Target, a putative bacterial pre-16S rRNA nuclease: MRVLGIDYGSERIGLAVSDPDGVFALPAGHLERTHRAADLTALRDWASGREIERIVIGLPLHMDGRPGREAEAVLSFAEELRALTSLPIDTVDERWTSQQAERDLRTVQPKRSRKRARSAKGQLDAAAATLILRTWLERRNS

Starting design, a 65-residue minibinder: SSFEAQINRVLSHDPAKGTASLEVDAFLRDKDGVWRWWRLRYDLERDPITGAFFVLRSIPLERLQ

Predicted structure:
């Protein structure tokens, strides 16, 4: 199952993808946010060109587990994306993922591959999306 | 222009060794400074602490445009 992981950020949407069997997760880039309708259309077009069968999106809850304004915006966006794509959409609790994404970025870049990972800001967005997707895949495959 | 990637297929996976290879199409800036789509082999190794796979190396296979 090809799954798209999304980090719905304030300025960018980070992207990650799985392999066809849903075992591995890799960074897949990002999209620049402009307007809600354009962002939704860009994601639909990105997903439809790549045979995506499911979308997972990070849910930025408060540390006490309550959804704030940001989490409510993500849920609203996810519902519109589901309606536009007809794809199943799941959420992943992000309360710990920012710290994990920074640590994984440092761990995942061995000496030989560091030269290919030069765009630090775009990679942080895609690294967060990769962690979101990996978290979902690990729960499903365990 | 910015990085993009998709995973075409798994070329190999050895769970006992914690290694894998993937065929990946990626939009990268190459040695000439030009952004192109490339087909690559990503060799992955599992981090024994986190259990996550990371890219050990990428091998260019084919320029796609």
């Amino acid at each position: 199952m090809r799954v798209l992981g999304i980090d719905y950020g304030s300025e960018r949407i980070g992207l990650a993808v799985s392999d066809p069997d849903g075992v591995f997760a890799l960074p897949a880039g990002h999209l620049e946010r402009t307007h809600r309708a354009a962002d939704l259309t860009a994601l639909r077009d990105w997903a439809s060109g790549r045979e995506i069968e499911r979308i997972v999106i990070g849910l930025p809850l408060h540390m006490d587990g309550r959804p704030g304004r940001e989490a409510e915006a993500v849920l609203s966006f996810a519902e519109e994306l589901r309606a536009l794509t007809s794809l199943p959409i799941d959420t992943v609790d992000e309360r710990w993922t920012s710290q994990q994404a920074e640590r994984d970025l440092r761990t995942v870049q061995p000496k030989r591959s560091r030269k290919r990972a030069r765009s630090a800001k775009g990679q942080l967005d895609a690294a967060a999306a990769t962690l979101i997707l990996r978290t979902w895949l690990e729960r499903r495959n365990s | 222009s910015s990085f993009e990637a998709q995973i075409n297929r798994v070329l190999s996976h050895d769970p006992a060794k914690g290694t894998a290879s993937l065929e990946v199409d990626a939009f990268l800036r190459d040695k000439d400074g030009v952004w192109r789509w490339w087909r690559l082999r990503y060799d992955l190794e599992r981090d024994p602490i986190t259990g996550a796979f990371f890219v050990l190396r990428s091998i260019p296979l084919e320029r796609l445009q």

The binder's first strand runs along the target, with backbone hydrogen bonds from A5 to target A28 and from I7 and N8 to target R2. Binder E4 forms a salt bridge with target R50, and side chains from all four binder strands gather around target F24 and L26.

All structures here are computed, and each effect comes from comparing predicted interfaces, not from measurement. Every swap is made in the binder, on the current lead, which is at first the starting design.

## Variant 1: L22V and L44F

Binder L22 rests against target F24 and L26, and binder L44 against target F24. The L22V and L44F variant is predicted to be a much weaker binder than the current lead. It has no reliable docked position. Shortening one side chain while enlarging the other may spoil the fit around target F24, though either swap could be responsible.

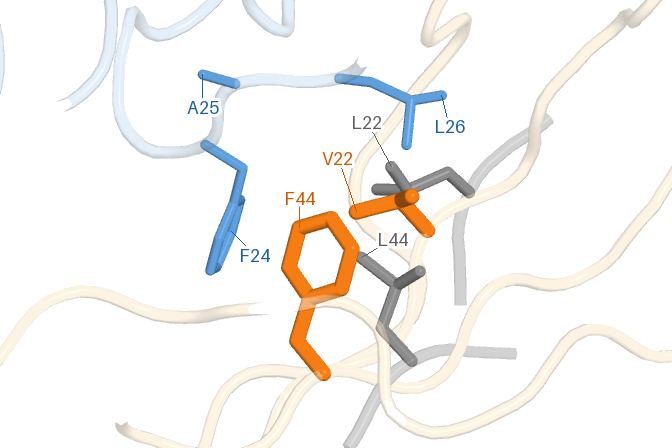
L22V and L44F near target F24 and L26, with old side chains in gray, new ones in orange and target residues in blue. These views use one predicted model apiece and draw its polar contacts as dashes; the description keeps to bonds found in a majority of the models.

## Variant 2: A52S and F53V

Binder A52 only grazes target R134, while binder F53 lies against target F24. One would expect the A52S and F53V variant to bind more weakly than the current lead. Its placement is uncertain. Valine probably covers less of the target's ring than phenylalanine does, but the serine may also contribute.

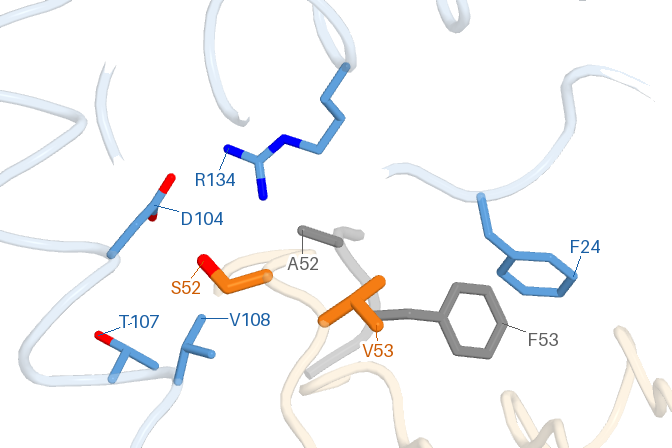
A52S and F53V overlaid on the earlier design's pose, near target F24 and R134.

## Variant 3: Q6W

Binder Q6, in the first strand, lightly brushes target V17 and R50. Carrying Q6W, the binder is predicted to be severely impaired in binding, and the model cannot place it with confidence. A light contact need not mean spare room: the rigid double ring of tryptophan may not fit where a flexible glutamine does.

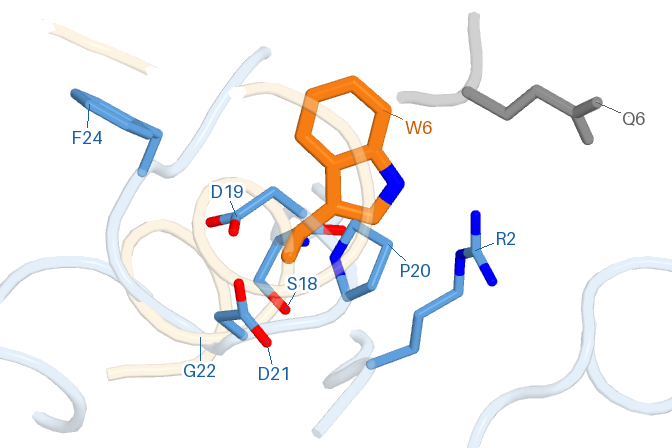
Q6W overlaid on the earlier design's pose, with target R2, S18, D19 and F24.

## Variant 4: A5R and Q6H

Binder A5 shares a backbone hydrogen bond with target A28, next to the light contacts of binder Q6. Following A5R and Q6H, predicted binding is reduced. No dependable pose emerges. Arginine could crowd the close approach of the two backbones, or a ring at position 6 could again be awkward.

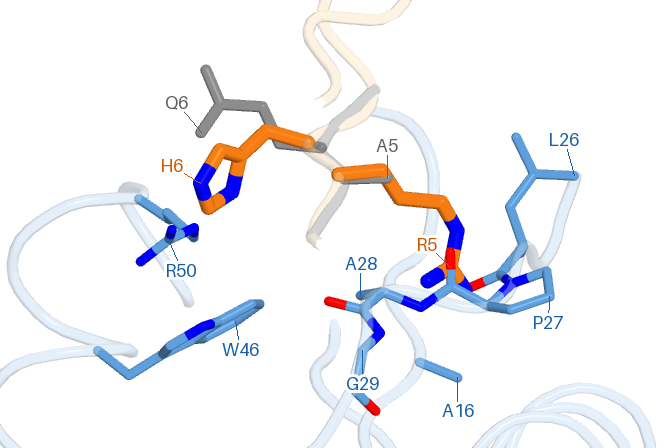
A5R and Q6H overlaid on the earlier design's pose, near target A28, W46 and R50.

## Variant 5: V10Y

Binder V10 sits against target D19 and F24. The V10Y variant is modelled as a far weaker binder than the current lead, with no clear docking arrangement. Tyrosine is much longer than valine and lacks its branch next to the backbone, so it probably overfills a space suited to a compact side chain.

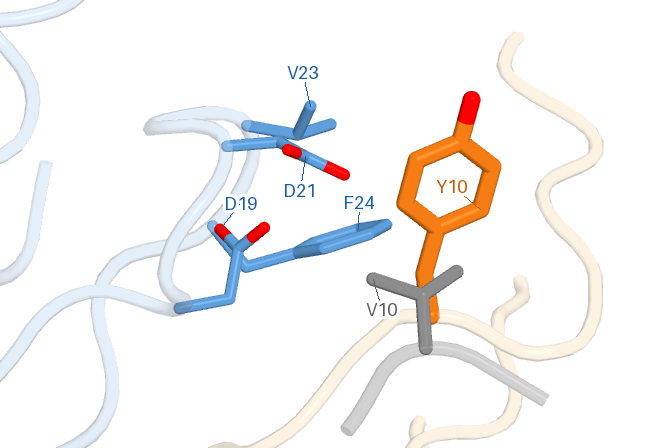
V10Y beside target D19, V23 and F24.

## Variant 6: W37Q and F53W

Binder W37 has a glancing contact with target R50, and binder F53 is one of the residues surrounding target F24. One would expect the W37Q and F53W variant to bind far more weakly than the current lead. The complex is left unresolved. The larger ring at 53 may crowd the cluster, or losing tryptophan at 37 may unsettle the binder's own sheet.

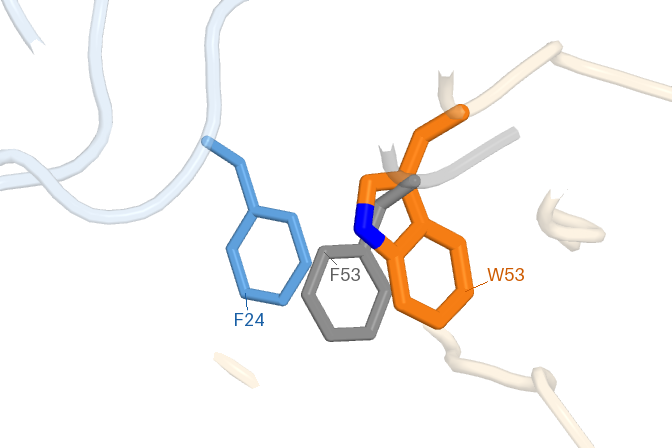
F53W beside target F24.

## Variant 7: I7K and Y42F

Binder I7 nestles against target V17, S18, D19 and L26, and its backbone bonds to target R2. Binder Y42 leans on target L26. Carrying I7K and Y42F, the binder is expected to be impaired in binding, and its position becomes doubtful. Lysine puts a flexible, charged chain where a branched hydrocarbon fitted. That seems more disruptive than removing the tyrosine's hydroxyl, although neither swap is tested alone.

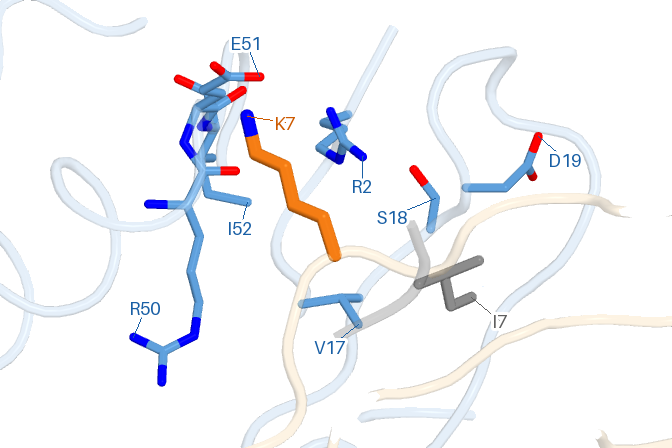
I7K overlaid on the earlier design's pose, near target R2, V17, S18 and D19.

## Variant 8: I7L and V55F

Binder I7 lies across target V17 to D19 and L26, whereas binder V55, in the fourth strand, scarcely reaches target L26. Following I7L and V55F, computed binding is sharply reduced. The model settles on no trustworthy pose. Leucine is as greasy as isoleucine but branches farther out, so position 7 may need a particular shape. Equally, phenylalanine may be too large at 55.

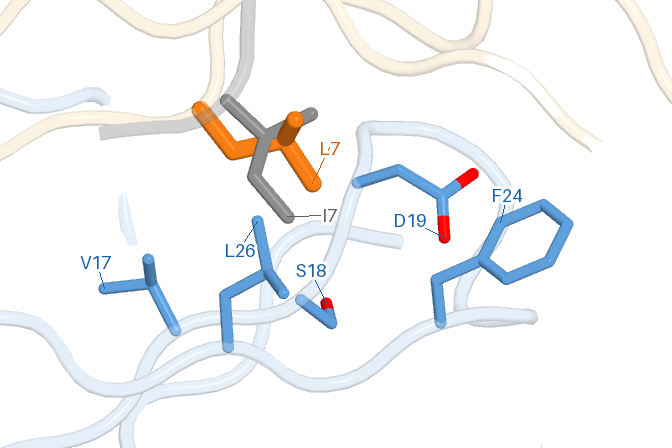
I7L overlaid on the earlier design's pose, near target V17, D19, F24 and L26.

## Variant 9: L28I and L40D

Neither binder L28, in the second strand, nor binder L40, in the third, has a steady contact with the target. The L28I and L40D variant is predicted to be a stronger binder than the current lead, and it takes over that role.

The pose shifts, and binder I28 now meets target R118, while binder D40 still has no regular partner. Isoleucine suits a strand and can lie along the hydrocarbon part of an arginine. Aspartate may complement this basic stretch of the target from a distance. The gain belongs to the pair.

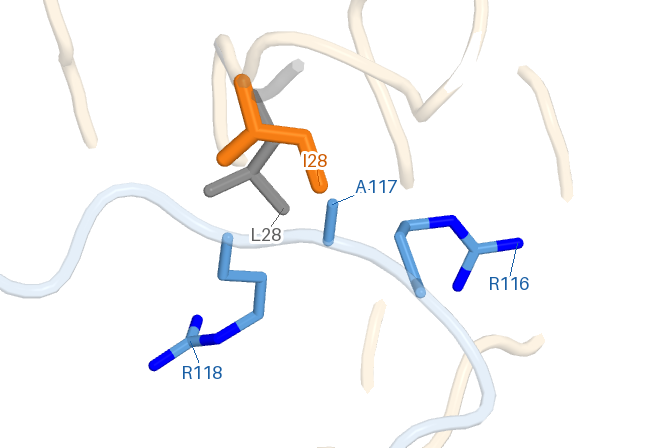
L28I near target R116, A117 and R118.

## Variant 10: D47N

Binder D47, in the third strand, makes no lasting contact with the target. One would expect the D47N variant to bind more tightly than the current lead, so this swap is carried forward with L28I and L40D. The asparagine finds no steady partner either, and the contacts do not explain the gain. Removing a negative charge while keeping nearly the same shape may act indirectly.

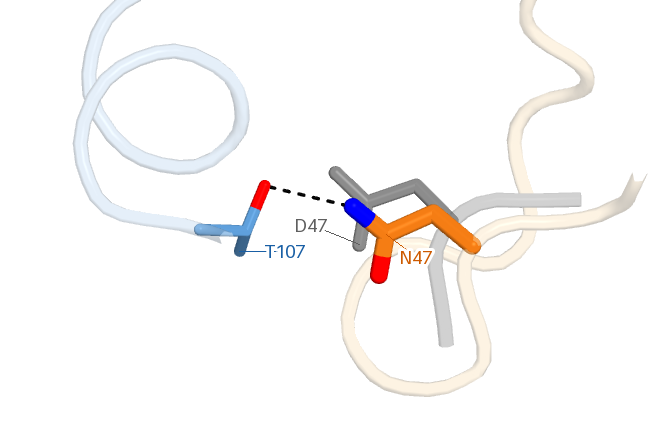
D47N with target T107.

## Variant 11: H13L and W38V

Binder H13 lies against target F24, and in the current lead binder W38 lies against target R116. Carrying H13L and W38V, the binder is predicted to be greatly impaired in binding. It no longer docks convincingly. Both swaps replace a flat ring with a branched chain, perhaps losing broad contact with the target's phenylalanine, its arginine or both.

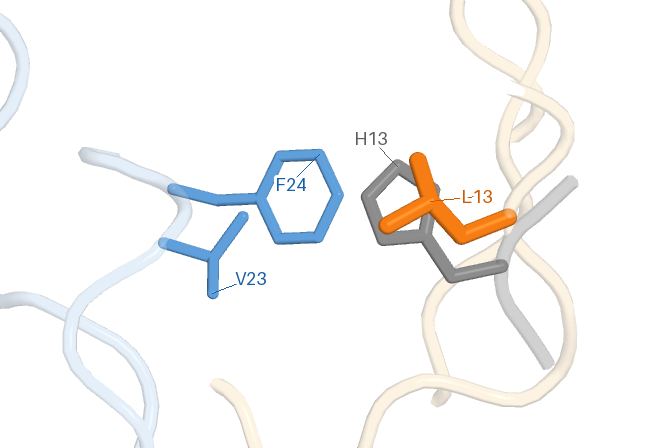
H13L beside target V23 and F24.

## Variant 12: L22A

Binder L22 bridges target F24 and L26. Following L22A, modelled binding is much reduced, and the binder's placement becomes unreliable. This swap stands alone, so it points directly to the leucine. Alanine probably leaves a gap between two hydrophobic target residues, a reading that also fits the earlier variant containing L22V.

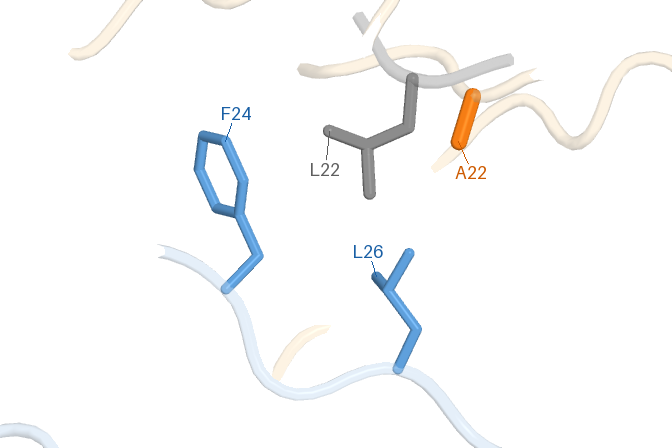
L22A beside target F24 and L26.

## Variant 13: A20N and S58E

Binder A20 tucks against target F24, while binder S58 has no consistent target contact. The A20N and S58E variant is predicted to be a far weaker binder than the current lead. No firm pose is found. A larger, polar asparagine may sit poorly against the target's ring, but the added glutamate cannot be ruled out as the cause.

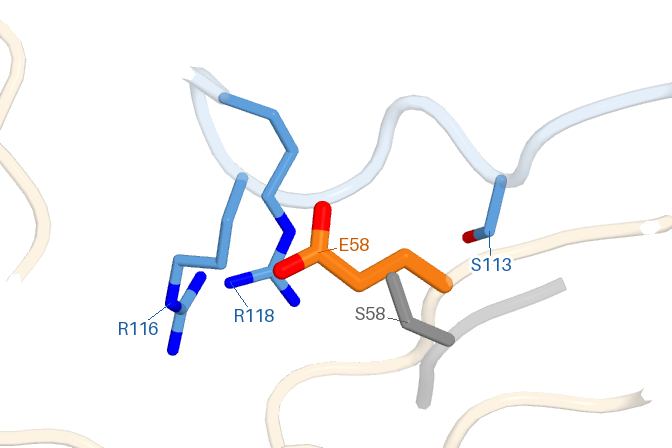
S58E overlaid on the earlier design's pose, near target S113, R116 and R118.

## Variant 14: W35R

Binder W35, in the third strand, just skims target S119. One would expect the W35R variant to bind much more weakly than the current lead. The model is unsure where it sits. So slight a contact does not explain so large a loss. Arginine may be repelled by the target's basic residues nearby, or the tryptophan may support the binder's fold.

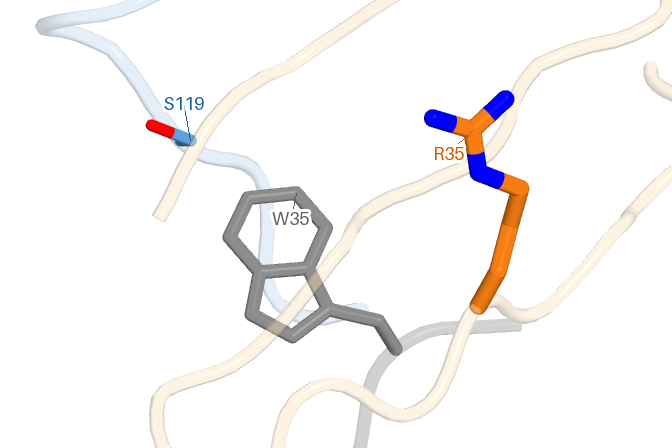
W35R near target S119.

## Variant 15: V10I and F54R

Binder V10 touches target D19 and F24, and binder F54, in the fourth strand, has no stable target contact. Carrying V10I and F54R, the binder is predicted to be improved in binding, and it becomes the current lead.

Binder I10 keeps both contacts and adds target V23, while binder R54 lies against target T107. The pose shifts again: binder I28 gains target R112 and S113, binder F3 trades target Q123 for S113, and binder W38 leaves target R116. Isoleucine keeps valine's branching and adds just one carbon, so it may fill a space that tyrosine overfills. The long arginine may help too, and the two effects cannot be separated.

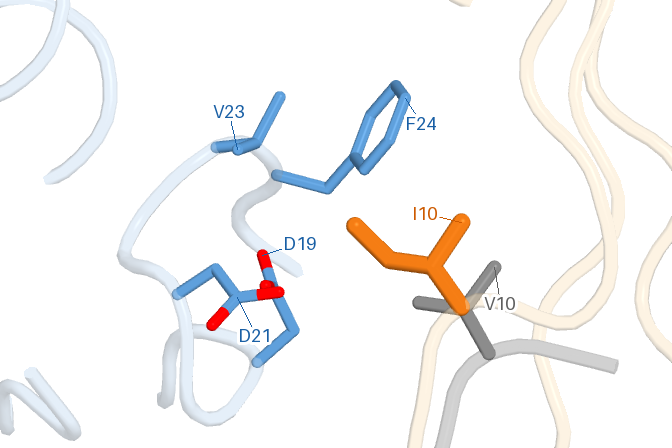
V10I beside target D19, V23 and F24.

## Variant 16: S2N and F53Y

Binder S2, near the chain's start, grazes target H30 and K115, and binder F53 still adjoins target F24. Following S2N and F53Y, predicted binding is essentially unaltered, and the current lead stays.

Binder N2 settles against target H30, and binder Y53 keeps the contact with target F24. Binder W35 gains target R118, but the backbone bond from binder A5 to target A28 is lost, so gains and losses may cancel. Unlike valine or tryptophan, tyrosine preserves the six-membered ring and roughly the size of phenylalanine, which probably makes it tolerable.

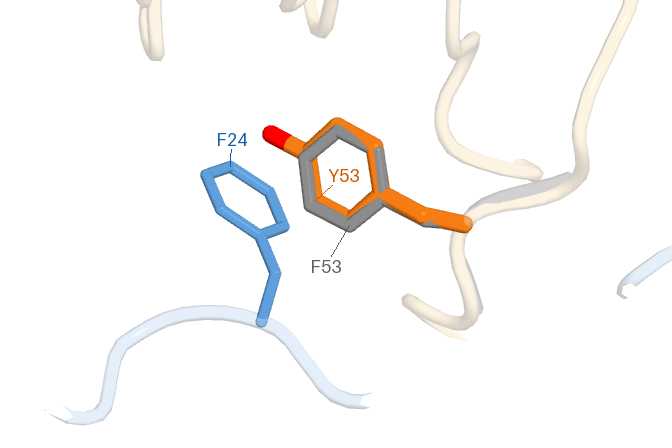
F53Y beside target F24.

## Variant 17: E4D and N8R

Binder E4 forms its salt bridge with target R50, while binder N8 now only brushes target R2 and P20. The E4D and N8R variant is predicted to be about level with the current lead in binding, and neither swap is kept.

Binder D4 retains the salt bridge and also touches target W46, and the backbone of binder R8 bonds to target R2. Again the bond from binder A5 to target A28 disappears. The shorter acid may draw the strand slightly out of position, offsetting the new contacts.

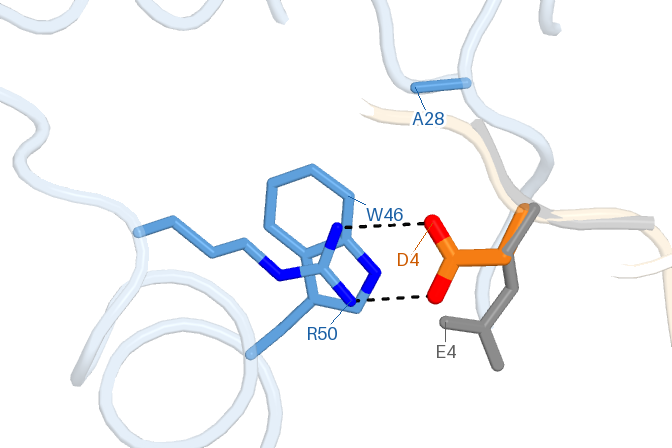
E4D near target A28, W46 and R50.

## What this target wants

The best design is variant 15, carrying L28I, L40D, D47N, V10I and F54R: SSFEAQINRILSHDPAKGTASLEVDAFIRDKDGVWRWWRDRYDLERNPITGAFRVLRSIPLERLQ

It is predicted to bind far better than the starting design, with a confidently modelled interface.

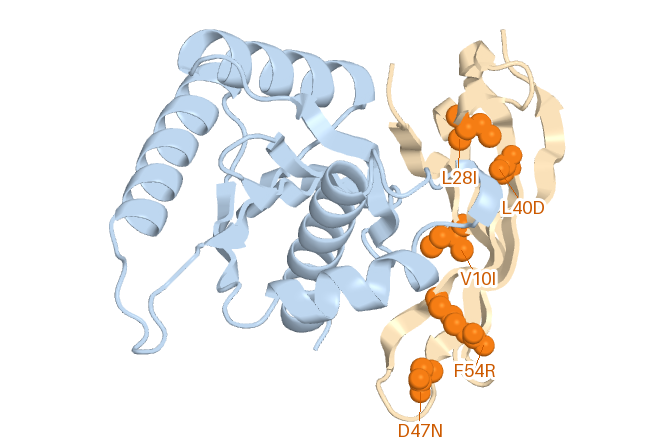
The whole final complex, with the target in pale blue, the binder in pale orange and side chains that differ from the start as orange spheres.

The predictions favor a closely fitted, mostly hydrophobic surface around target F24 and L26. On the binder, that means leucine at 22 and a compact branched residue at 10, with isoleucine in the best design. Phenylalanine or tyrosine suits 53. Binder I7, H13, A20, Y42 and L44 complete this patch and seem best kept, although each was changed only alongside another residue.

Along the first strand, the modelled interface keeps backbone bonds from binder A5 to target A28 and from binder I7 to target R2. An acid at binder position 4, either glutamate or aspartate, pairs with target R50.

A second patch spans target T107 to K115. Here binder D40 ends up in a salt bridge with target R112, binder I28 lies against target R112 and S113, and binder W35 against target K115. Binder R54 and the backbone of binder V55 engage target T107, while binder Y42, V55 and S58 surround target P110. Asparagine is favored over aspartate at binder position 47, despite making no steady contact.

The clearest things to avoid in the binder, judging by these predictions, are shrinking L22, putting a bulky ring at 6 or 10, and replacing W35 with arginine. Even a residue that hardly touches the target may not be free to change.